The binder covers a surface of a bacterial thioredoxin family protein where several strands lie beside a helix and its neighboring loops. Leucines and a phenylalanine make part of this surface hydrophobic, while serines, threonines and acidic residues offer hydrogen bonds around it.

Target sequence: MDVLLLTQNDCGFCTQAKELLARLSGEYGFSVSTLDLNSTGGQALAMCGGVLFPPGIFLDGEPFSYGRPSERKLRREIERRLRSVQGDAHAIP

The starting design, an antibody Fv: VH: EVKLEESGGGLVQPGGSMKLSCVASGFSLSIYFTNWVRQSPEKGLEWVAEILIMAYGVVTYYAESVKGRFTISSDKSKRSVYLQMNNLRAEDTGIYFCSLQVPPFNYWGQGTLVTVSS VL: QAVVTQESALTTSPGETVTLTCRSSTGAVTTANEPNWVQEKPDHLFTGLIGGISDRIPGVPARFSGSLIGDKAALTITGAQTDDEAIYFCALHYNGSLVFGGGTKLTVL

Predicted complex (target, then binder):
């Protein structure tokens, strides 16, 4: 599982999202990439992913959320995706 | 470990065509960038083209000096990026590198030499 | 088109701290420019060092650090080693393009 964070400077929700994703990355073992929302690539991702306000969060390349981060929603979705992968591996004891 | 390998360079006459390839391994990501950058004694490092690869499509960008002559493309299933170069000129001579950006990190290949000479 | 300017050459000694700078002709360097630093060693060996201003690429020694200093991006080598003798390029993104500096030749004596 890979996560991309669209972020910018002087953005309180972006700081919250960075800190949250760092903790969750350590807990669940996924990778996190960061890209500035105002960069050329960041604008392309925001347009295609419907990100109206920073931060934008993409899970496995799919747009997940923008604006104020929600730890509860993130944990739920991360666990759902990881259970899908682990369920396939553990379904054959 | 991310590894990149360019290929397809060689000698070509002005006005000719050539296709470069870049094969990447050692990563599994849904969103990434690949750039072609060339090096010459006259101009140092010069960016040529960029492709942003997403789950649902690609976005491409070109240096003004190559627009209309060069096309960057990808085959995600082969983890490959290509640079089709048409109507080559002497000033296109150089060592061509592919550079993979997994934001914020960048990785470089070994380069492939392109010589455009009569 | 934007111009990216670097020192052409710098000399340092083993154990010293040296800072290379990267200036944009369009104004202050920001995160939107996605500044990054690349090392070139003989036979055209390019190794990425720093991206996103201060993010060290995995495997790059901790003596390399990136920052913004005033209006410029900067690469600092704390405790330079003779093996750090190389050419260092910075690159900045501008709306739809990427521009490299001319490179800084670092000599370690």
């Amino acid at each position: 599982m890979d996560v991309l964070l669209l972020t910018q400077n002087d953005c309180g929700f972006c700081t919250q999202a960075k800190e949250l994703l760092a903790r969750l990355s350590g807990e669940y073992g996924f990778s996190v990439s960061t890209l500035d929302l105002n960069s050329t690539g960041g604008q392309a991702l925001a347009m295609c992913g419907g990100v109206l306000f920073p931060p934008g969060i993409f899970l496995d390349g799919e747009p997940f959320s923008y604006g104020r981060p929600s730890e509860r929603k993130l944990r739920r979705e991360i666990e759902r995706r990881l259970r899908s992968v682990q369920g396939d591996a553990h379904a054959i004891p | 470990e991310v590894k990149l390998e360019e290929s397809g360079g060689g000698l070509v006459q002005p006005g000719g065509s050539m296709k470069l390839s870049c094969v990447a391994s050692g990563f599994s990501l849904s969103i990434y960038f690949t750039n072609w950058v060339r090096q010459s004694p006259e101009k140092g490092l010069e960016w040529v083209a960029e492709i942003l690869i997403m789950a649902y499509g690609v976005v491409t960008y070109y240096a003004e000096s190559v627009k209309g002559r060069f096309t960057i493309s990808s085959d995600k299933s082969k983890r490959s990026v290509y640079l089709q170069m048409n109507n080559l000129r002497a000033e296109d001579t150089g060592i061509y590198f592919c550079s993979l950006q997994v934001p914020p990190f960048n990785y470089w290949g070994q380069g492939t030499l392109v010589t455009v000479s009569s | 088109q934007a111009v990216v300017t670097q020192e052409s050459a710098l000399t340092t000694s083993p154990g010293e701290t040296v800072t290379l700078t990267c200036r944009s002709s369009t104004g202050a360097v920001t995160t939107a420019n996605e500044p990054n630093w690349v090392q070139e060693k003989p036979d055209h060996l390019f190794t990425g060092l720093i991206g996103g201003i201060s993010d060290r690429i995995p495997g790059v020694p901790a003596r390399f650090s990136g920052s913004l200093i005033g209006d410029k991006a900067a690469l600092t080598i704390t405790g330079a080693q003779t093996d750090d003798e190389a050419i260092y390029f910075c690159a900045l993104h501008y709306n739809g393009s990427l521009v490299f500096g001319g490179g800084t030749k670092l000599t370690v004596l």

Numbering runs sequentially along each chain rather than following an antibody scheme. All structures are computed, and each change in binding reflects how a model rates the variant's interface, not a measurement.

The predicted consequence of heavy-chain Pro103Phe is roughly preserved binding. In CDR-H3, proline packs against target Leu35 and hydrogen-bonds through its backbone to Ser33 and Thr34. Phenylalanine loses the Thr34 bond but reaches target Leu4. Elsewhere, heavy-chain Ser30 lets go of target Asp2, while light-chain Ala32 gains a bond to target Asp36. Gains and losses seem to cancel, and the starting design stays.

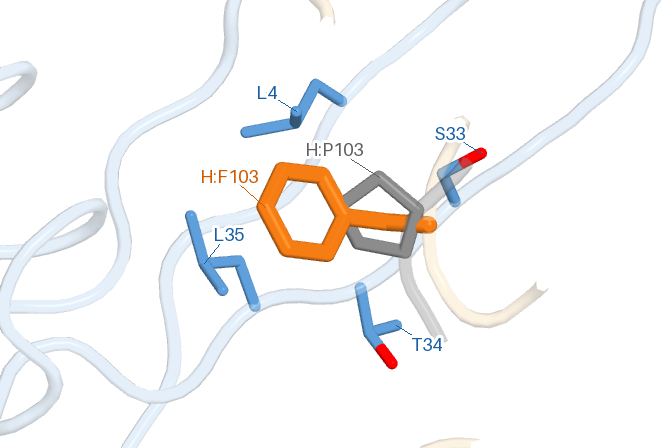
Heavy-chain Pro103Phe beside target Leu4, Ser33, Thr34 and Leu35, with the old side chain gray, the new one orange and target residues blue. These views use one predicted model apiece and draw its polar contacts as dashes; some don't hold up in repeat predictions, and the text doesn't count them.

Heavy-chain Leu29Ile and Phe33Pro together are predicted to strongly disfavor complex formation. These CDR-H1 positions originally rest against target Asp2 and against Leu35 and Gly41, respectively. The variant cannot be placed confidently on the target. Proline may remove useful aromatic surface and distort the backbone, but the two effects are not separated.

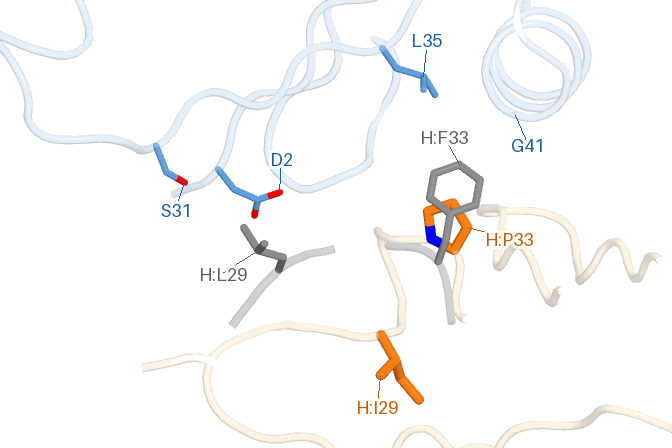
Heavy-chain Phe33Pro and Leu29Ile overlaid on the earlier pose, with target Asp2, Ser31, Leu35 and Gly41.

The binder with heavy-chain Ser28Thr is expected to bind much more avidly than the starting design. Serine grazes target Asp2, and threonine also brushes Met1 and Ser31. Heavy-chain Val102 and Phe105 settle against target Ser33, while some other contacts lapse. Such small changes do not explain the size of the gain. This becomes the best design so far.

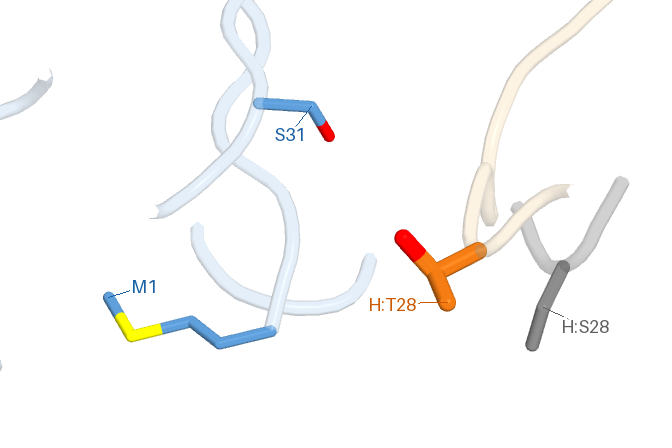
Heavy-chain Ser28Thr near target Met1 and Ser31.

With heavy-chain Leu29Glu, Ala55Val and Gly57Ser and light-chain Tyr94Gly applied, predicted binding is enhanced. Heavy-chain Glu29 turns a glancing contact into packing on target Asp2 and a hydrogen bond to the Ser31 hydroxyl. In CDR-H2, heavy-chain Val55 sits more fully on target Gly61, and heavy-chain Ser57 just reaches target Cys48. Light-chain position 94 remains marginal. No mutation can be credited alone, and all four are carried forward.

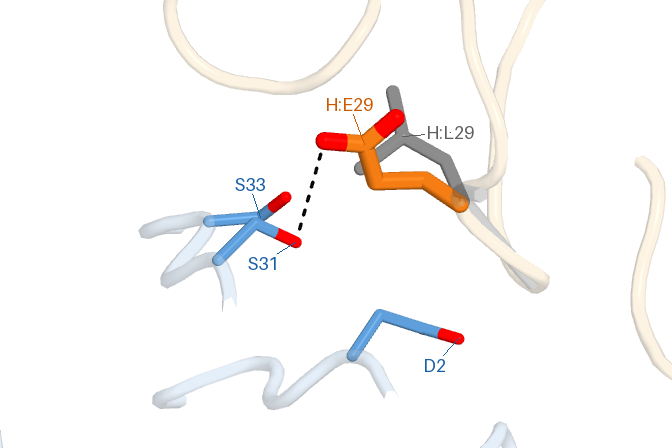
Heavy-chain Leu29Glu near target Asp2, Ser31 and Ser33.

For heavy-chain Val55Phe, the computed consequence is weakened binding. The ring keeps valine's contact with target Gly61 and extends to Glu62, but light-chain Gly96 loses its backbone hydrogen bond to target Thr40. The added bulk may shift the whole Fv, so valine stays.

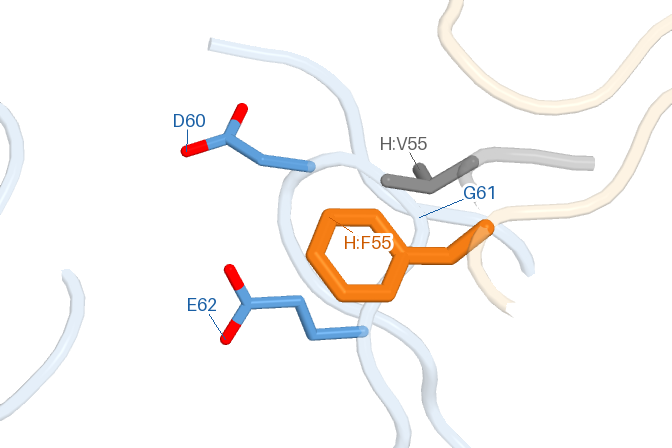
Heavy-chain Val55Phe beside target Asp60, Gly61 and Glu62.

Heavy-chain Ile31Arg, Phe33Leu, Tyr56Phe and Pro103Ala are predicted to make complex formation far less favorable. No reliable arrangement of the complex emerges. In the best design so far, heavy-chain Ile31 nestles among target Leu4, Leu45, Phe58 and Gly61, a largely hydrophobic patch that would poorly accommodate arginine's charge. Shrinking heavy-chain Phe33 and Pro103 could also thin the packing on target Leu35, whereas heavy-chain Tyr56 only skims target Glu62.

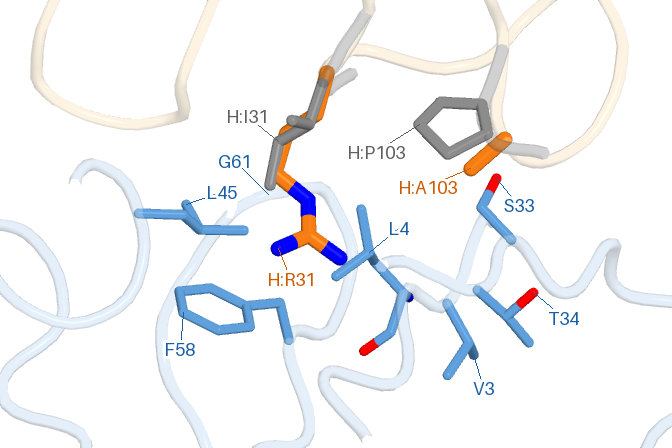
Heavy-chain Ile31Arg and Pro103Ala overlaid on the earlier pose, with target Leu4, Ser33, Thr34, Leu45, Phe58 and Gly61.

A binder carrying heavy-chain Ser30Gln and Ser57Asn is expected to bind less avidly than the best design so far. Heavy-chain Ser30 hydrogen-bonds to target Asp2 through both backbone and hydroxyl, whereas the longer glutamine only lies against target Asp60. The binder's bonds to target Ser31 and Thr34 also vanish. Closer packing of heavy-chain Asn57 on target Cys48 apparently cannot compensate.

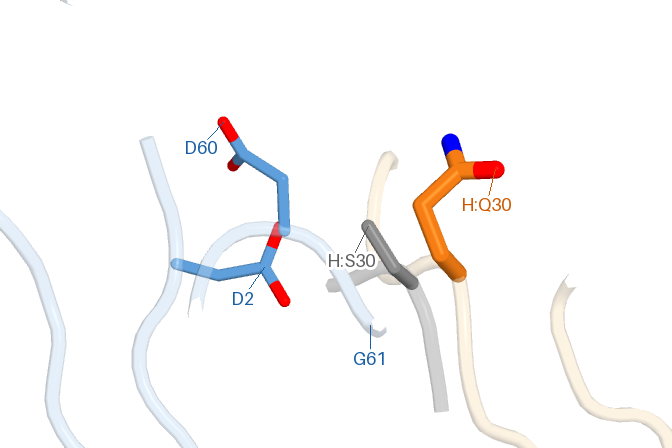
Heavy-chain Ser30Gln near target Asp2, Asp60 and Gly61.

With heavy-chain Gln101Arg and Val102Ile in CDR-H3, modelled binding improves. Arginine brushes target Leu35, where glutamine has no consistent contact, and isoleucine grazes target Ser33 just as valine does. These faint contacts leave the gain unexplained. Both mutations join the best design so far, against which the next variant is compared.

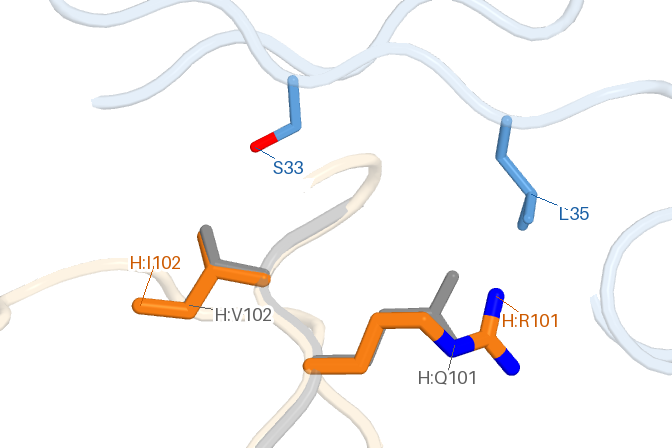
Heavy-chain Val102Ile and Gln101Arg beside target Ser33 and Leu35.

Heavy-chain Leu52Asp has sharply weakened binding as its predicted consequence. This CDR-H2 leucine lies against Gly41 of the target helix, and with aspartate the complex has no dependable placement. Glycine leaves the helix surface open to close nonpolar packing, and a carboxylate there would probably shed water without finding a compensating partner.

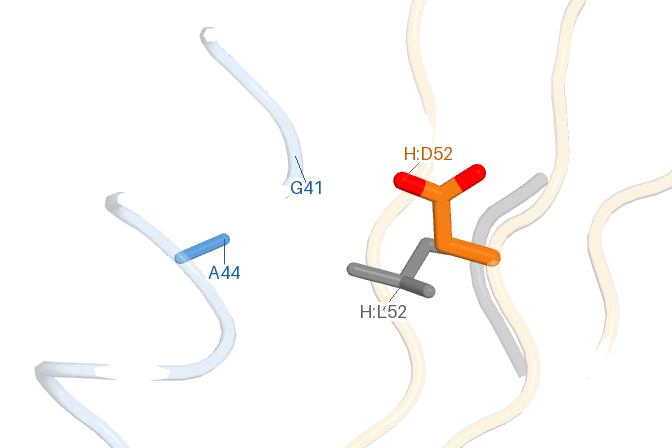
Heavy-chain Leu52Asp overlaid on the earlier pose, with target Gly41 and Ala44.

Heavy-chain Glu29His and Val55Ala with light-chain Ile53Thr and His93Tyr likely disfavor complex formation, according to the model. Heavy-chain His29 keeps the bond to target Ser31, heavy-chain Ala55 still meets target Gly61, and neither light-chain position steadily engages the target. The cost may be indirect, since heavy-chain Leu52 comes away from target Gly41 and light-chain Thr31 no longer packs against target Asp36.

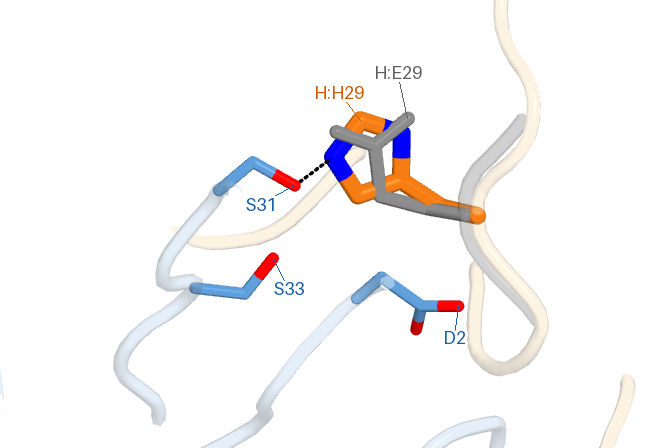
Heavy-chain Glu29His near target Asp2, Ser31 and Ser33.

The binder with heavy-chain Met54Ala and Tyr56Lys and light-chain Ala32Ser and His93Tyr should, by prediction, bind far less avidly than the best design so far. Heavy-chain Met54 spans Leu45 and Cys48 on the target helix, while alanine scarcely reaches Leu45. Lysine gives up the hydrogen bond that heavy-chain Tyr56 now makes to target Glu62, and forms no salt bridge in exchange. Light-chain Ser32 keeps the contact with target Asn38, and light-chain Tyr93 stays off the target, so the CDR-H2 losses are the likelier cause.

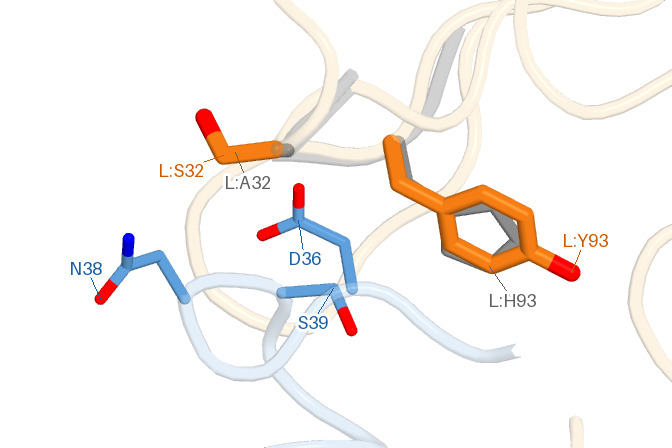
Light-chain Ala32Ser and His93Tyr with target Asp36, Asn38 and Ser39.

With light-chain Asn95Gln applied, predicted binding is maintained. Both amides only skim target Thr40 from CDR-L3, so the extra methylene seems to matter little at this rim. The best design so far keeps asparagine.

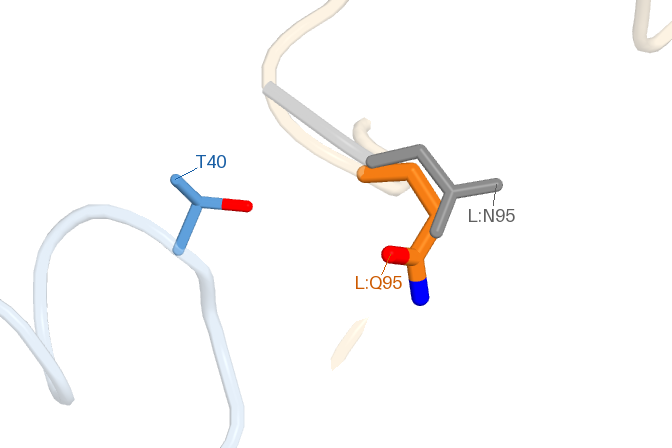
Light-chain Asn95Gln near target Thr40.

Combining heavy-chain Thr28Val, Ser30Asp and Ile31Asn with light-chain Thr31Ser gives much weaker computed binding. Heavy-chain Asp30 loses serine's hydrogen bonds and brings negative charge close to target Asp2 and Asp60. Heavy-chain Asn31 retains only target Leu45 from isoleucine's patch. Repulsion and lost packing plausibly outweigh the bond that light-chain Ser31 adds to target Asn9, while heavy-chain position 28 remains peripheral.

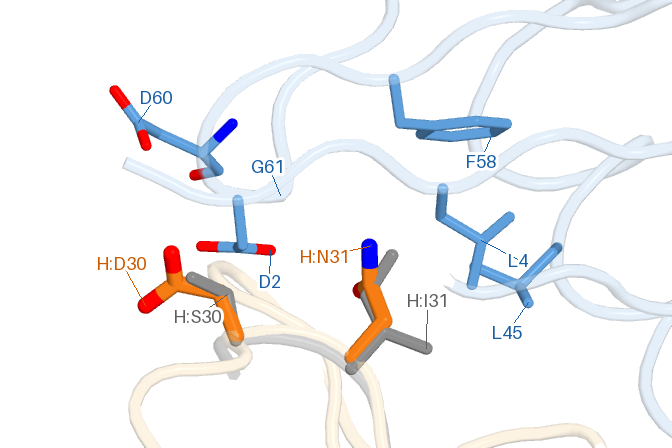
Heavy-chain Ser30Asp and Ile31Asn with target Asp2, Leu4, Leu45, Phe58, Asp60 and Gly61.

Heavy-chain Pro103Thr is expected to disfavor complex formation. Threonine still packs on target Leu35, but a side-chain hydrogen bond to the Thr34 backbone replaces the backbone-to-backbone one. Phenylalanine also gives up that pairing in the earlier variant, yet gains contact with target Leu4. Threonine may lack the nonpolar surface to compensate similarly.

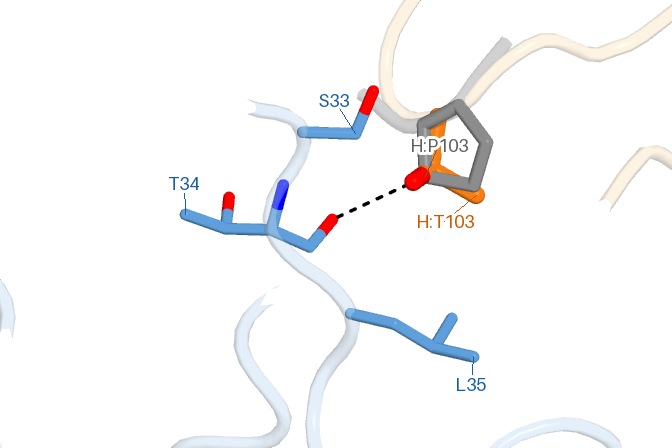
Heavy-chain Pro103Thr beside target Ser33, Thr34 and Leu35.

With heavy-chain Ile31Leu and Val55Ile, the binder is predicted to bind much less avidly than the best design so far. Both new side chains touch the same target residues as before, and heavy-chain Tyr56 loses its bond to target Glu62. The contacts do little to explain so large a drop, though altered branching or bulk could spoil a close fit.

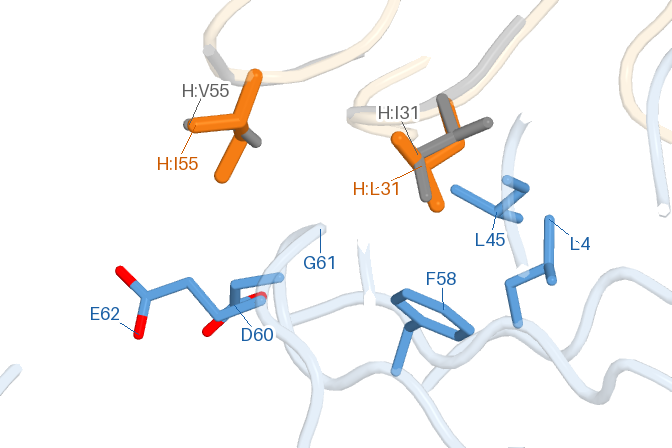
Heavy-chain Ile31Leu and Val55Ile with target Leu4, Leu45, Phe58, Asp60, Gly61 and Glu62.

When heavy-chain Glu29Asn and Ile31Leu accompany light-chain Asn95Thr and Gly96Ser, modelled binding is greatly reduced. The shorter heavy-chain Asn29 misses the bond to target Ser31, and the Glu62 bond lapses again. Backbone bonding to target Thr40 moves from light-chain position 96 to positions 94 and 95. Heavy-chain Leu31 again covers the hydrophobic patch, but its presence in both this variant and the previous one suggests that shape matters there.

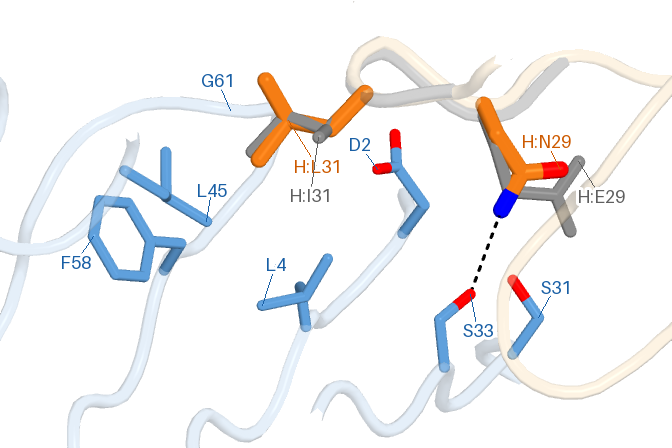
Heavy-chain Ile31Leu and Glu29Asn with target Asp2, Leu4, Ser31, Ser33, Leu45, Phe58 and Gly61.

The predicted consequence of heavy-chain Met54Asp with light-chain Thr31Leu is severely weakened binding. The Fv finds no convincing position on the target. Aspartate replaces the flexible, nonpolar methionine that covers target Leu45 and Cys48, and leucine lacks the hydroxyl with which the CDR-L1 threonine bonds to target Asp36. Either mismatch could contribute.

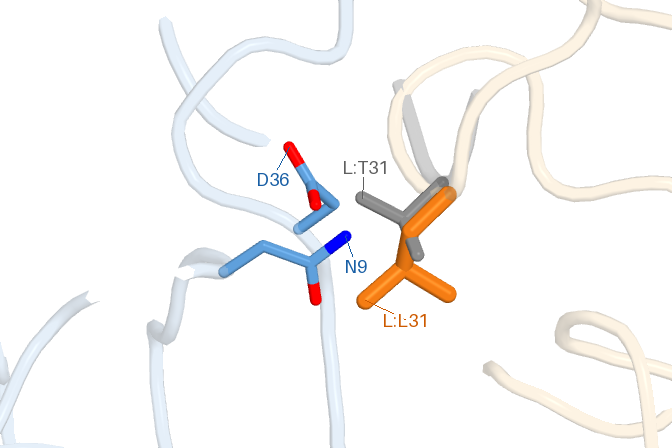
Light-chain Thr31Leu overlaid on the earlier pose, with target Asn9 and Asp36.

Heavy-chain Ile31Ser with light-chain Asn95Asp is computed to strongly disfavor complex formation. The small, polar serine loses target Phe58 and only brushes Leu4, Leu45 and Gly61, and the CDR-H2 contacts with target Gly41 and Glu62 disappear. Light-chain Asp95 grazes target Thr40 as before, making the vacated hydrophobic patch the more probable cause.

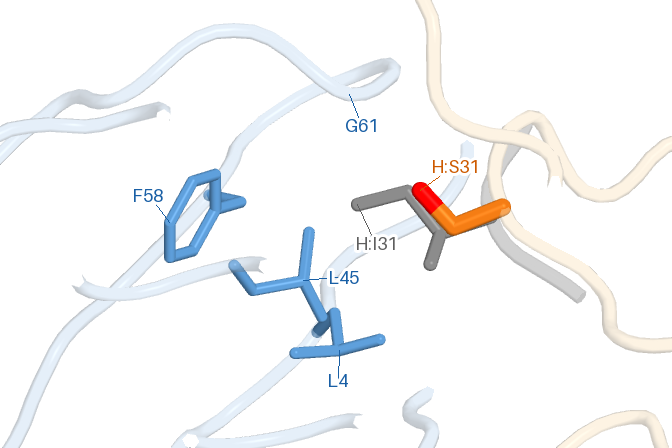
Heavy-chain Ile31Ser beside target Leu4, Leu45, Phe58 and Gly61.

The best design overall carries heavy-chain Ser28Thr, Leu29Glu, Ala55Val, Gly57Ser, Gln101Arg and Val102Ile, plus light-chain Tyr94Gly. It has a confidently modelled interface and is predicted to bind far better than the starting design.

Final sequence: VH: EVKLEESGGGLVQPGGSMKLSCVASGFTESIYFTNWVRQSPEKGLEWVAEILIMVYSVVTYYAESVKGRFTISSDKSKRSVYLQMNNLRAEDTGIYFCSLRIPPFNYWGQGTLVTVSS VL: QAVVTQESALTTSPGETVTLTCRSSTGAVTTANEPNWVQEKPDHLFTGLIGGISDRIPGVPARFSGSLIGDKAALTITGAQTDDEAIYFCALHGNGSLVFGGGTKLTVL

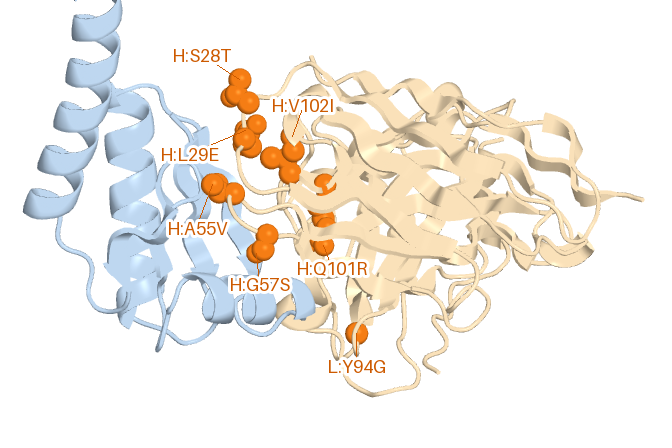
The whole final complex, with the target pale blue, the binder pale orange and side chains that differ from the start as orange spheres.

On this target, the predictions favor keeping a nonpolar center while refining its edges. Heavy-chain Ile31 covers target Leu4, Leu45, Phe58 and Gly61, and every variant replacing it fares much worse, though always alongside other mutations. The target helix suits hydrophobic partners, with heavy-chain Leu52 on Gly41 and heavy-chain Met54 on Leu45 and Cys48. Heavy-chain Phe33 and Pro103 cover target Leu35, and valine is preferred to phenylalanine at heavy-chain position 55, beside target Gly61.

Around this center, the favored design supplies hydrogen bonds from heavy-chain Ser30 to target Asp2 and the Asp60 backbone, heavy-chain Glu29 to target Ser31, heavy-chain Tyr56 to target Glu62, and light-chain Thr31 to target Asp36. The binder's backbone also engages target Thr34 and Thr40. Threonine is favored over serine at heavy-chain position 28, despite its light contact. The predictions argue against charged or small polar side chains on the hydrophobic patch, acidic ones against the helix or between target Asp2 and Asp60, and assuming that a similar side chain will fit equally well.